The target is a MerR family transcriptional regulator from Actinomycetes, possibly a single domain of it: MLSIGEFARLAGVSVRMLRHYDRLGLLRPERVDLHSGYRRYAAAQLERANQLVALKDLGFTLEQVGVLLDDGVDAAARD

Starting nanobody, numbered sequentially along the chain: QVQLVESGGGSVQAGGSLRLSCAASGSTSSAVVFGWFRQAPGKEREGVAALLPETGLKYYADSVKGRFTVSLDNAKNTVYLQMNSLKPEDTALYYCAAVARSPSGNYPGSTKSYWGQGTQVTVSA

Predicted structure:
């Protein structure tokens, strides 16, 4: 399990962007500690992060990325 | 290193069909995303369709949903865009694009974008 900082470094995105993806339901941590709120990511999630980054880098909007990946997107959270 | 070459563009009357091809050469087995984009004169480039090879998931812009189909032939390393029920507003230069893992990269963040030169599609009223 990776911390949000470790995952951000490996995925090539900022911690702020990872929190944004979590809020939008595009990429949620594998586990969140109930007491501390500490986010933990699995190494397997790096593939989804790579897909998110790749789609965004080509010029798709995060809304379009959410439609494509379709799971866990919360329209209210993206605002 | 990946090279992308589009073909299949041309002129067609409204209601017609065209099939675009994007031949990929080089190390395409590491592709994360294939995409089709288009740009009409005086407008910004827009994403039309995308395909994720690993999952098979596909995306279409609302303006083309139900009319266009993206597909991948792994044996030929070729991405297709089947365009049916074409409208004059589909007139644009169409680009194939890909994001692939860098040969030297050990992490998902080590990717590179590749773009074709484009193929013109013109739809007459």
């Amino acid at each position: 399990m990776l911390s949000i900082g470790e995952f951000a470094r490996l995925a090539g995105v900022s911690v702020r962007m990872l929190r944004h993806y979590d809020r939008l339901g595009l990429l949620r941590p594998e586990r969140v500690d109930l007491h501390s709120g500490y986010r933990r990511y699995a190494a397997a999630q790096l593939e989804r992060a790579n897909q998110l980054v790749a789609l965004k880098d080509l010029g798709f909007t995060l809304e379009q990325v959410g439609v494509l990946l379709d799971d866990g997107v919360d329209a209210a959270a993206r605002d | 290193q990946v090279q992308l070459v589009e073909s299949g563009g041309g002129s067609v009357q409204a209601g017609g069909s065209l099939r675009l091809s994007c031949a990929a050469s080089g190390s395409t087995s590491s592709a994360v995303v294939f995409g089709w984009f288009r740009q009409a004169p005086g407008k910004e480039r827009e994403g039309v369709a995308a395909l994720l090879p690993e999952t098979g998931l596909k995306y279409y812009a609302d303006s083309v949903k139900g009319r266009f189909t993206v597909s991948l032939d792994n044996a030929k390393n070729t991405v297709y865009l089947q365009m049916n029920s074409l409208k004059p507003e589909d007139t644009a230069l169409y680009y194939c694009a890909a994001v692939a893992r860098s040969p030297s990269g050990n992490y998902p963040g080590s990717t590179k974008s590749y773009w074709g030169q484009g193929t013109q599609v013109t739809v007459s009223a």

All structures and binding changes here are computational predictions, not measurements.

## Variant 1

The binder replacements are Val32→Asn in CDR1, Tyr59→Asp in CDR2 and Ser113→Leu in CDR3. Val32 lies against target Asn50, Gln51 and Ala54, and Ser113 grazes target Leu58. Tyr59 covers target Phe60, Gln64, Val67 and Leu68, hydrogen-bonding to Gln64.

The predicted hold is looser than that of the starting design, which remains the current lead. No reliable pose emerges. A short, charged aspartate probably suits this largely hydrophobic patch poorly.

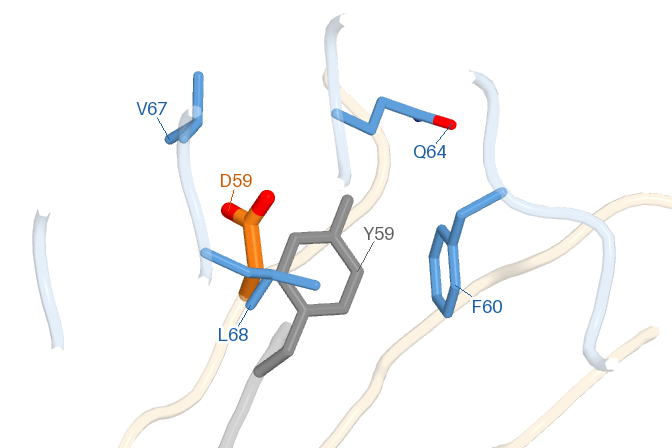
Tyr59→Asp beside Phe60, Gln64, Val67 and Leu68, with the old side chain gray, the new one orange and target residues blue. Dashes in these pictures mark polar contacts in a single prediction; the text goes by what most predictions agree on, which may be fewer bonds.

## Variant 2

Leu57→Ile alters a CDR2 residue resting on target Leu68. Tyr107→Phe and Gly109→Thr alter CDR3 residues that brush target Leu10 and, for Gly109, Ala11.

The computed verdict is a loss. The binding geometry is uncertain, so contacts cannot explain why these modest changes cost affinity.

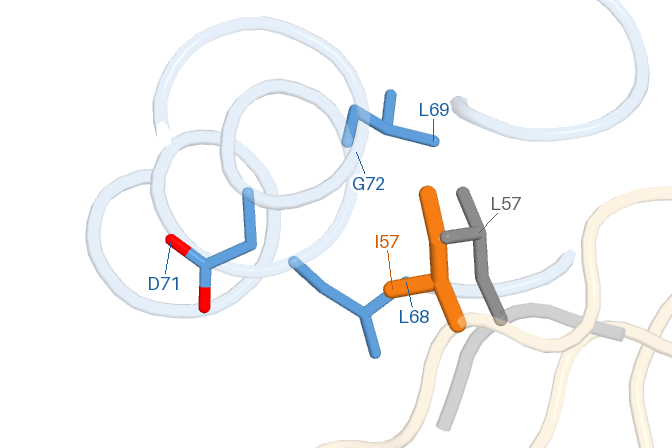
Leu57→Ile near target Leu68, Leu69 and Gly72.

## Variant 3

Pro108→Gly, Gly109→Leu and Ser110→Arg rewrite part of CDR3. Pro108 sits against target Leu46 and Asn50, Gly109 skims Leu10 and Ala11, and Ser110 has no lasting partner.

The replacements seem to leave predicted affinity intact, and the current lead stays. Gly108 and Leu109 only graze the target around Leu10, while binder Glu54 now meets target Glu47. The proline's packing appears dispensable.

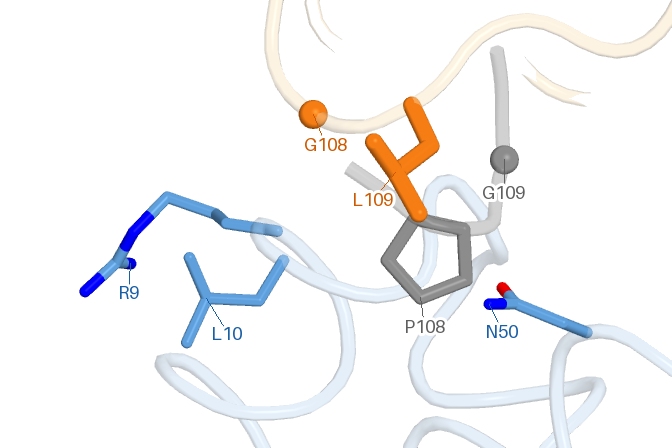
Pro108→Gly and Gly109→Leu near target Arg9, Leu10 and Asn50, with the old binder overlaid on the new pose.

## Variant 4

This variant combines Val33→Ile, Glu54→Ile, Lys58→Arg and Ala97→Leu. Val33 nestles against target Ala54, Leu55 and Leu58, and Glu54 lies near the like-charged target Glu47. Lys58 and Ala97 lightly touch target Leu68 and Leu58, respectively.

In this binder, the set reduces predicted binding. No dependable pose results, though larger side chains at 33 and 97 may crowd target Leu58.

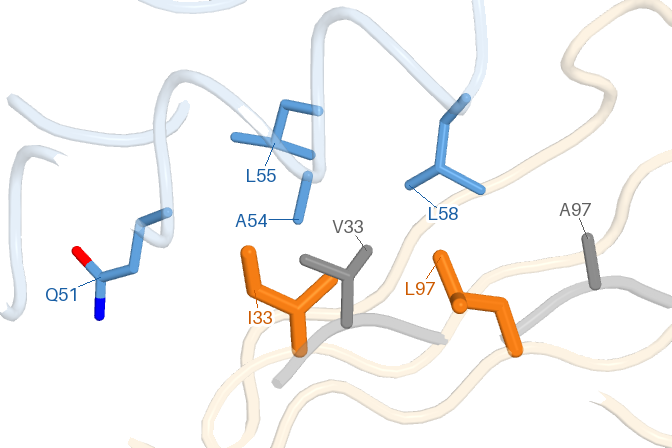
Val33→Ile and Ala97→Leu near target Ala54, Leu55 and Leu58.

## Variant 5

Val33→Ile returns with Arg101→His, Tyr107→Met and Pro108→Gln. Val33 contacts target Ala54, Leu55 and Leu58, and Pro108 contacts Leu46 and Asn50. Arg101 and Tyr107 skim target Asn50 and Leu10, respectively.

Carrying these, the binder is predicted to bind worse than the current lead, with no settled pose. Ile33 is a recurring suspect, but is never tested alone.

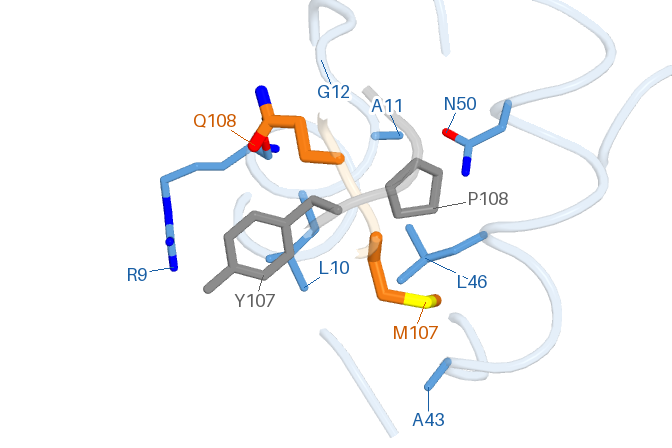
Pro108→Gln and Tyr107→Met near target Leu10, Leu46 and Asn50.

## Variant 6

Glu54→Ser removes the CDR2 carboxylate near target Glu47. Val99→Gly removes a CDR3 side chain lying on target Ala54 and Leu58.

The modelled hold is tighter, and this variant becomes the current lead. Ser54 hydrogen-bonds to target Gln51, while Gly99 and binder Val32 give up packing. Trading charge repulsion for a hydrogen bond plausibly helps, although the glycine may also contribute.

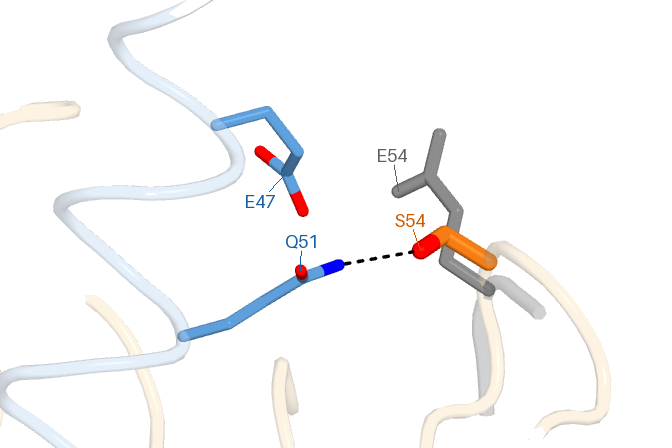
Glu54→Ser beside target Glu47 and Gln51.

## Variant 7

Val32→His accompanies Tyr59→Leu. Val32 now only brushes target Glu47, Asn50, Gln51 and Ala54, while Tyr59 still covers the Phe60 to Leu68 patch and bonds to Gln64.

The computed verdict is a large loss, without a trustworthy pose. Leucine is hydrophobic but lacks tyrosine's broad ring and hydroxyl, which may both matter here.

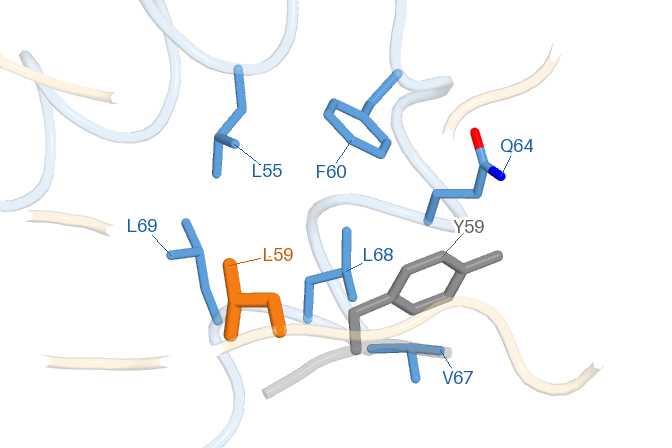
Tyr59→Leu among target Phe60, Gln64, Val67 and Leu68.

## Variant 8

Phe34→Tyr changes a CDR1 residue with no steady contact, and Tyr107→Gly removes a ring now resting on target Leu10.

Predicted affinity seems unchanged, so neither is kept. Neither new residue holds on to the target, suggesting that the ring at 107 adds little.

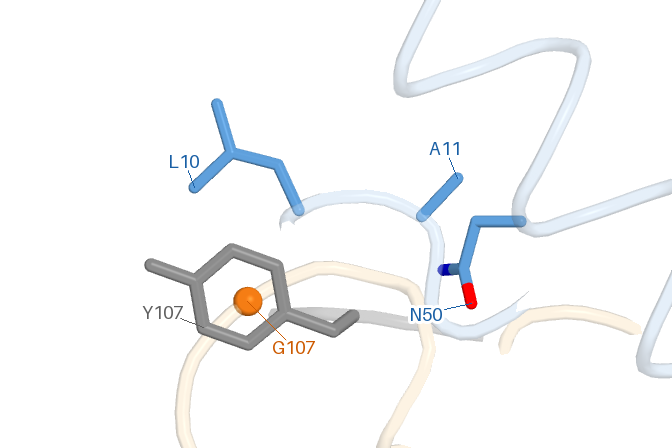
Tyr107→Gly near target Leu10, Ala11 and Asn50.

## Variant 9

The replacements are Val33→Pro, Leu52→Trp, Tyr59→Arg and Ser113→Thr. On the target, Val33 contacts Ala54, Leu55 and Leu58, Leu52 bridges Gln51 and Leu68, Tyr59 covers its patch around Phe60, and Ser113 grazes Asp57 and Leu58.

Together they sharply reduce predicted binding, and no clear pose survives. Proline's backbone constraint, tryptophan's bulk or arginine's charge could each disrupt this hydrophobic core.

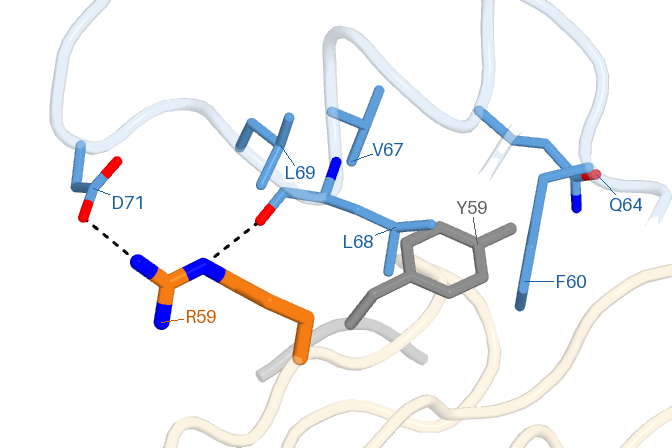
Tyr59→Arg near target Phe60, Gln64, Val67 and Leu68.

## Variant 10

Pro108→Ala, Gly109→Tyr and Thr111→Ser all fall in CDR3. Pro108 now rests on target Ala11, Gly109 skims Ala11 and Gly12, and Thr111 skims Val53, Ala54 and Asp57.

Carrying these, the binder is expected to bind better, and it becomes the current lead. Tyr109 lies against target Asn50 and forms a backbone-to-backbone hydrogen bond with Leu10. Ser111 bonds to target Asp57, while Ala108 makes only light contact. The unchanged binder Arg101 gains bonds to target Asn50 and the Ala11 backbone. The loop probably settles into a better polar fit as a whole.

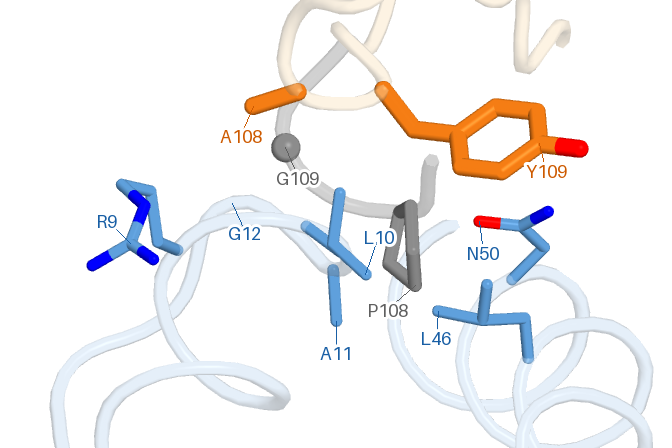
Pro108→Ala and Gly109→Tyr near target Leu10, Ala11 and Asn50, with the old binder overlaid on the new pose.

## Variant 11

This variant carries Val33→Glu, Leu57→Tyr, Arg101→Glu and Tyr109→Glu. Val33 contacts target Ala54, Leu55 and Leu58, and Leu57 grazes Leu68. Arg101 and Tyr109 both meet target Asn50 and bond to the backbone at Ala11 and Leu10, respectively.

The predicted hold is far looser, with no credible pose. Glutamate cannot replace arginine as a hydrogen-bond donor, and at 33 it would likely bury a charge.

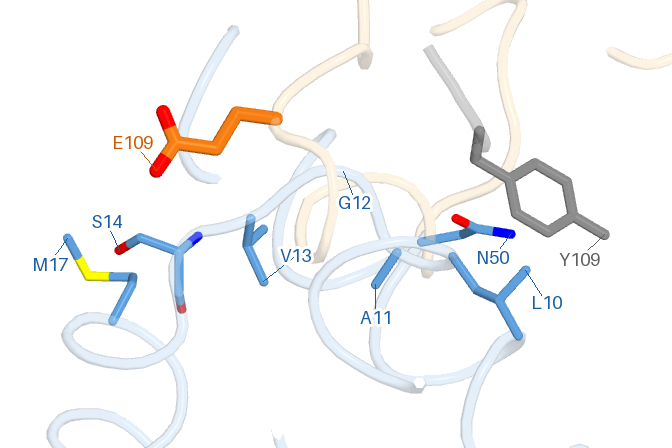
Tyr109→Glu near target Leu10, Ala11 and Asn50, with the variant overlaid on the earlier design's pose.

## Variant 12

Asn106→Gly changes a residue with no stable partner, and Ser113→Gly one that brushes target Asp57 and Leu58.

The computed verdict is a loss. Gly106 grazes target Arg9 and Gly113 grazes Leu58, so contacts explain little. Extra glycines may make CDR3 too flexible.

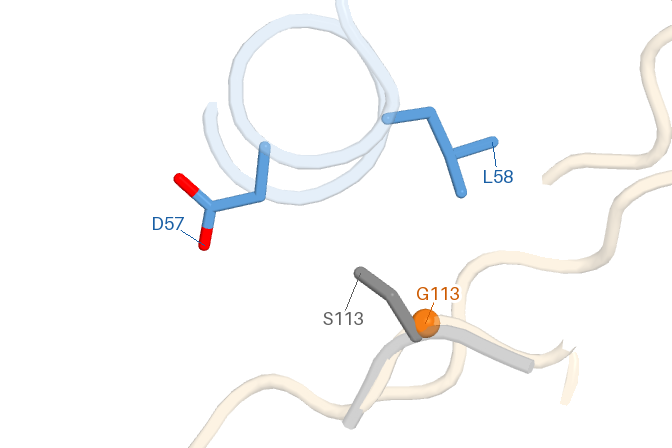
Ser113→Gly beside target Asp57 and Leu58.

## Variant 13

Ala50→Val enlarges a CDR2 residue lying on target Phe60. Ala108→Glu adds charge where alanine skims target Arg9 and Leu10.

The pair seems to diminish predicted affinity. Val50 also reaches target Leu68, but binder Phe37, Leu52 and Tyr59 lose packing on target Leu58, Leu68 and Phe60, respectively. Glu108 finds no partner, although binder Tyr109 and Ser113 gain contacts. Valine may wedge its neighbors away from the target.

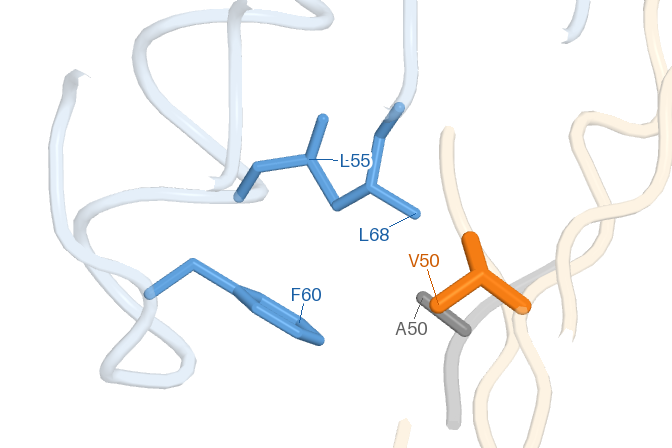
Ala50→Val among target Leu55, Phe60 and Leu68.

## Variant 14

Ser54→Ala and Ser111→Thr replace the serines that hydrogen-bond to target Gln51 and Asp57, respectively.

In this binder, they reduce modelled binding. Ala54 rests on target Glu47 and Thr111 on target Val53, Ala54 and Asp57, but both bonds disappear. So do binder Tyr109's backbone bond and some packing by Ala97 and Arg101. The new packing apparently cannot repay these losses.

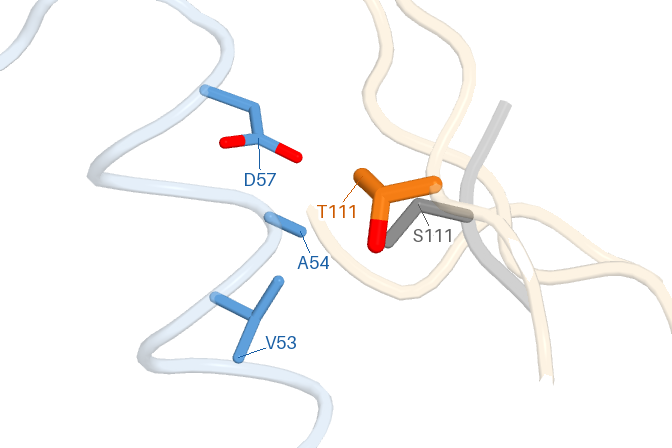
Ser111→Thr beside target Val53, Ala54 and Asp57.

## Variant 15

Tyr59→Val, Arg101→His and Tyr109→Leu alter residues that both pack and hydrogen-bond, with bonds to target Gln64, to Ala11 and Asn50, and to Leu10, respectively.

Carrying them, the binder is predicted to bind far worse than the current lead. Val59 keeps only target Val67 and Leu68, His101 keeps packing on Asn50 and Val53, and Leu109 disengages. All those hydrogen bonds vanish, probably in part because the shorter side chains lack reach.

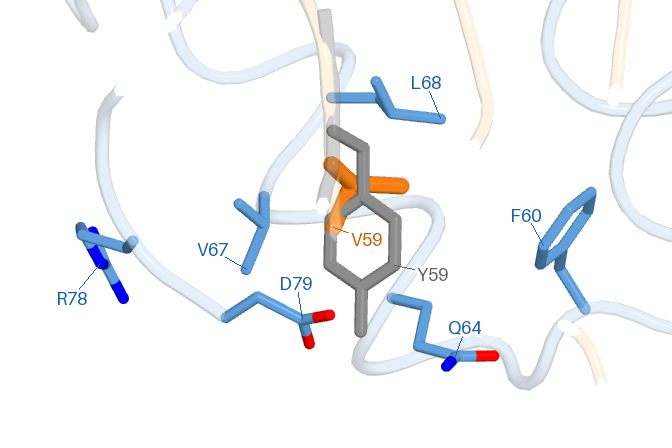
Tyr59→Val near target Phe60, Gln64, Val67 and Leu68.

## Variant 16

Val33→Tyr, Leu52→Phe and Leu57→Tyr add rings, alongside Ala97→Pro. On the target, Val33 contacts Ala54, Leu55 and Leu58, Leu52 contacts Gln51 and Leu68, Leu57 brushes Leu68, and Ala97 rests on Leu58.

The computed hold is much looser, and the pose is unresolved. The rings may overfill a closely packed surface, and proline may distort the base of CDR3.

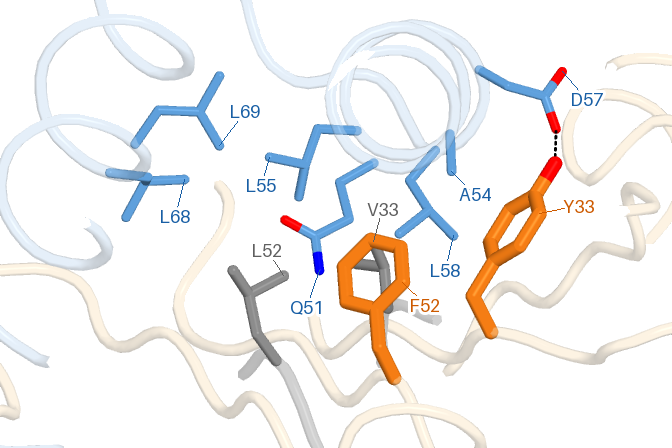
Val33→Tyr and Leu52→Phe near target Gln51, Leu55, Leu58 and Leu68.

## Variant 17

The replacements are Pro53→Val, Lys58→Thr, Asn106→Ser and Tyr107→Gly. Only Lys58 has a steady contact, a light one with target Leu68.

The predicted verdict is a gain, making this the current lead. Thr58 still grazes target Leu68, Gly107 brushes Leu10, and binder Val33 loses target Leu58. These contacts do not explain the gain, which might reflect loop shape.

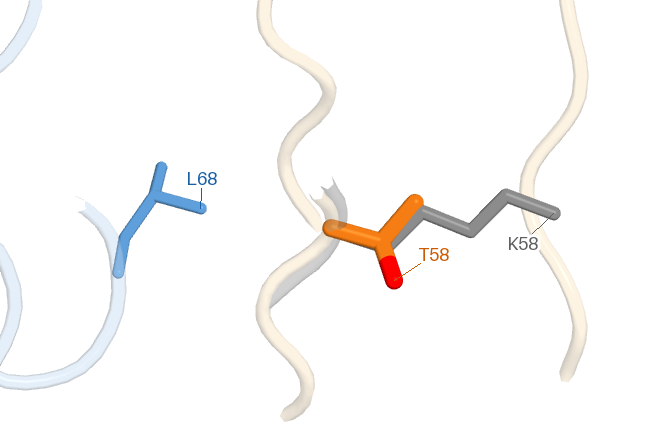
Lys58→Thr beside target Leu68.

## Variant 18

Ala31→Val and Thr55→Asn change residues with no lasting contact, while Ser113→Val changes one that skims target Asp57 and Leu58.

Predicted affinity seems intact, and the current lead stays. Val113 sits against both target residues and binder Val33 regains target Leu58, but binder Ala97 and Trp115 lose it. Packing appears merely redistributed.

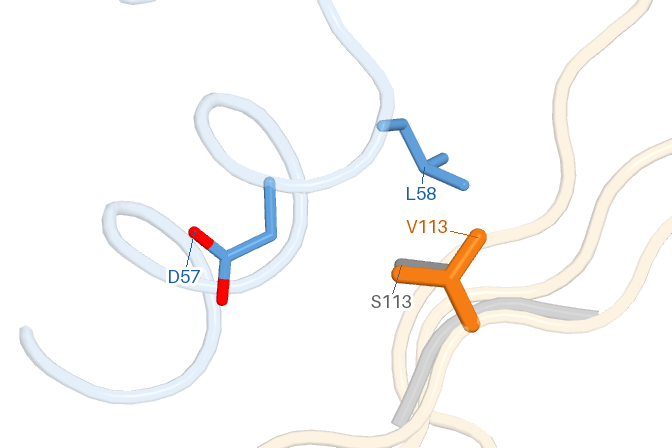
Ser113→Val beside target Asp57 and Leu58.

## What the predictions favor

The best design is variant 17, which includes the replacements from variants 6 and 10. Its modelled interface is confident, and it is predicted to bind far better than the start.

Final sequence: QVQLVESGGGSVQAGGSLRLSCAASGSTSSAVVFGWFRQAPGKEREGVAALLVSTGLTYYADSVKGRFTVSLDNAKNTVYLQMNSLKPEDTALYYCAAGARSPSGSGAYSSKSYWGQGTQVTVSA

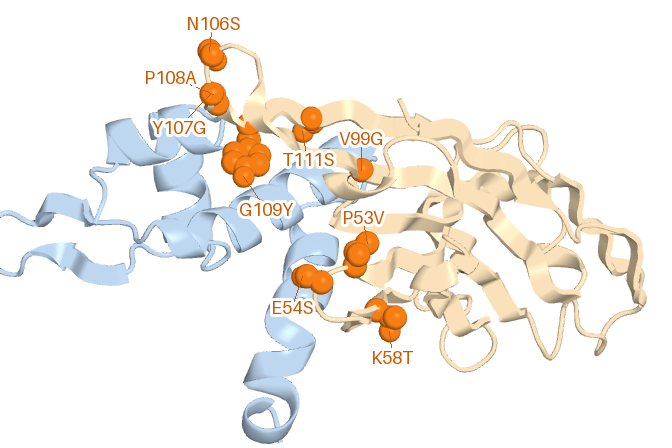
The final complex, with the target pale blue, the binder pale orange and side chains that differ from the start as orange spheres.

Because replacements came in groups, preferences at single positions are inferences. The predictions favor a snug hydrophobic center: binder Val33 on target Ala54 and Leu55, binder Phe37, Ala97 and Trp115 around target Leu58, small Ala50 on target Phe60, and Leu52 on target Leu68. Binder Tyr59 offers both a broad ring and a bond to target Gln64, and every variant replacing it fares worse.

Around this center, the predictions favor hydrogen-bond donors. Small, neutral binder Ser54 serves target Glu47 and Gln51, and Ser111 serves target Asp57. Long Arg101 reaches target Asn50 and the Ala11 backbone, while Tyr109 lies on target Asn50 and bonds through its backbone to Leu10.

They disfavor extra bulk at binder positions 33, 50 and 52, charge against the hydrophobic patch, an acid facing target Glu47, and giving up hydrogen bonds for packing alone.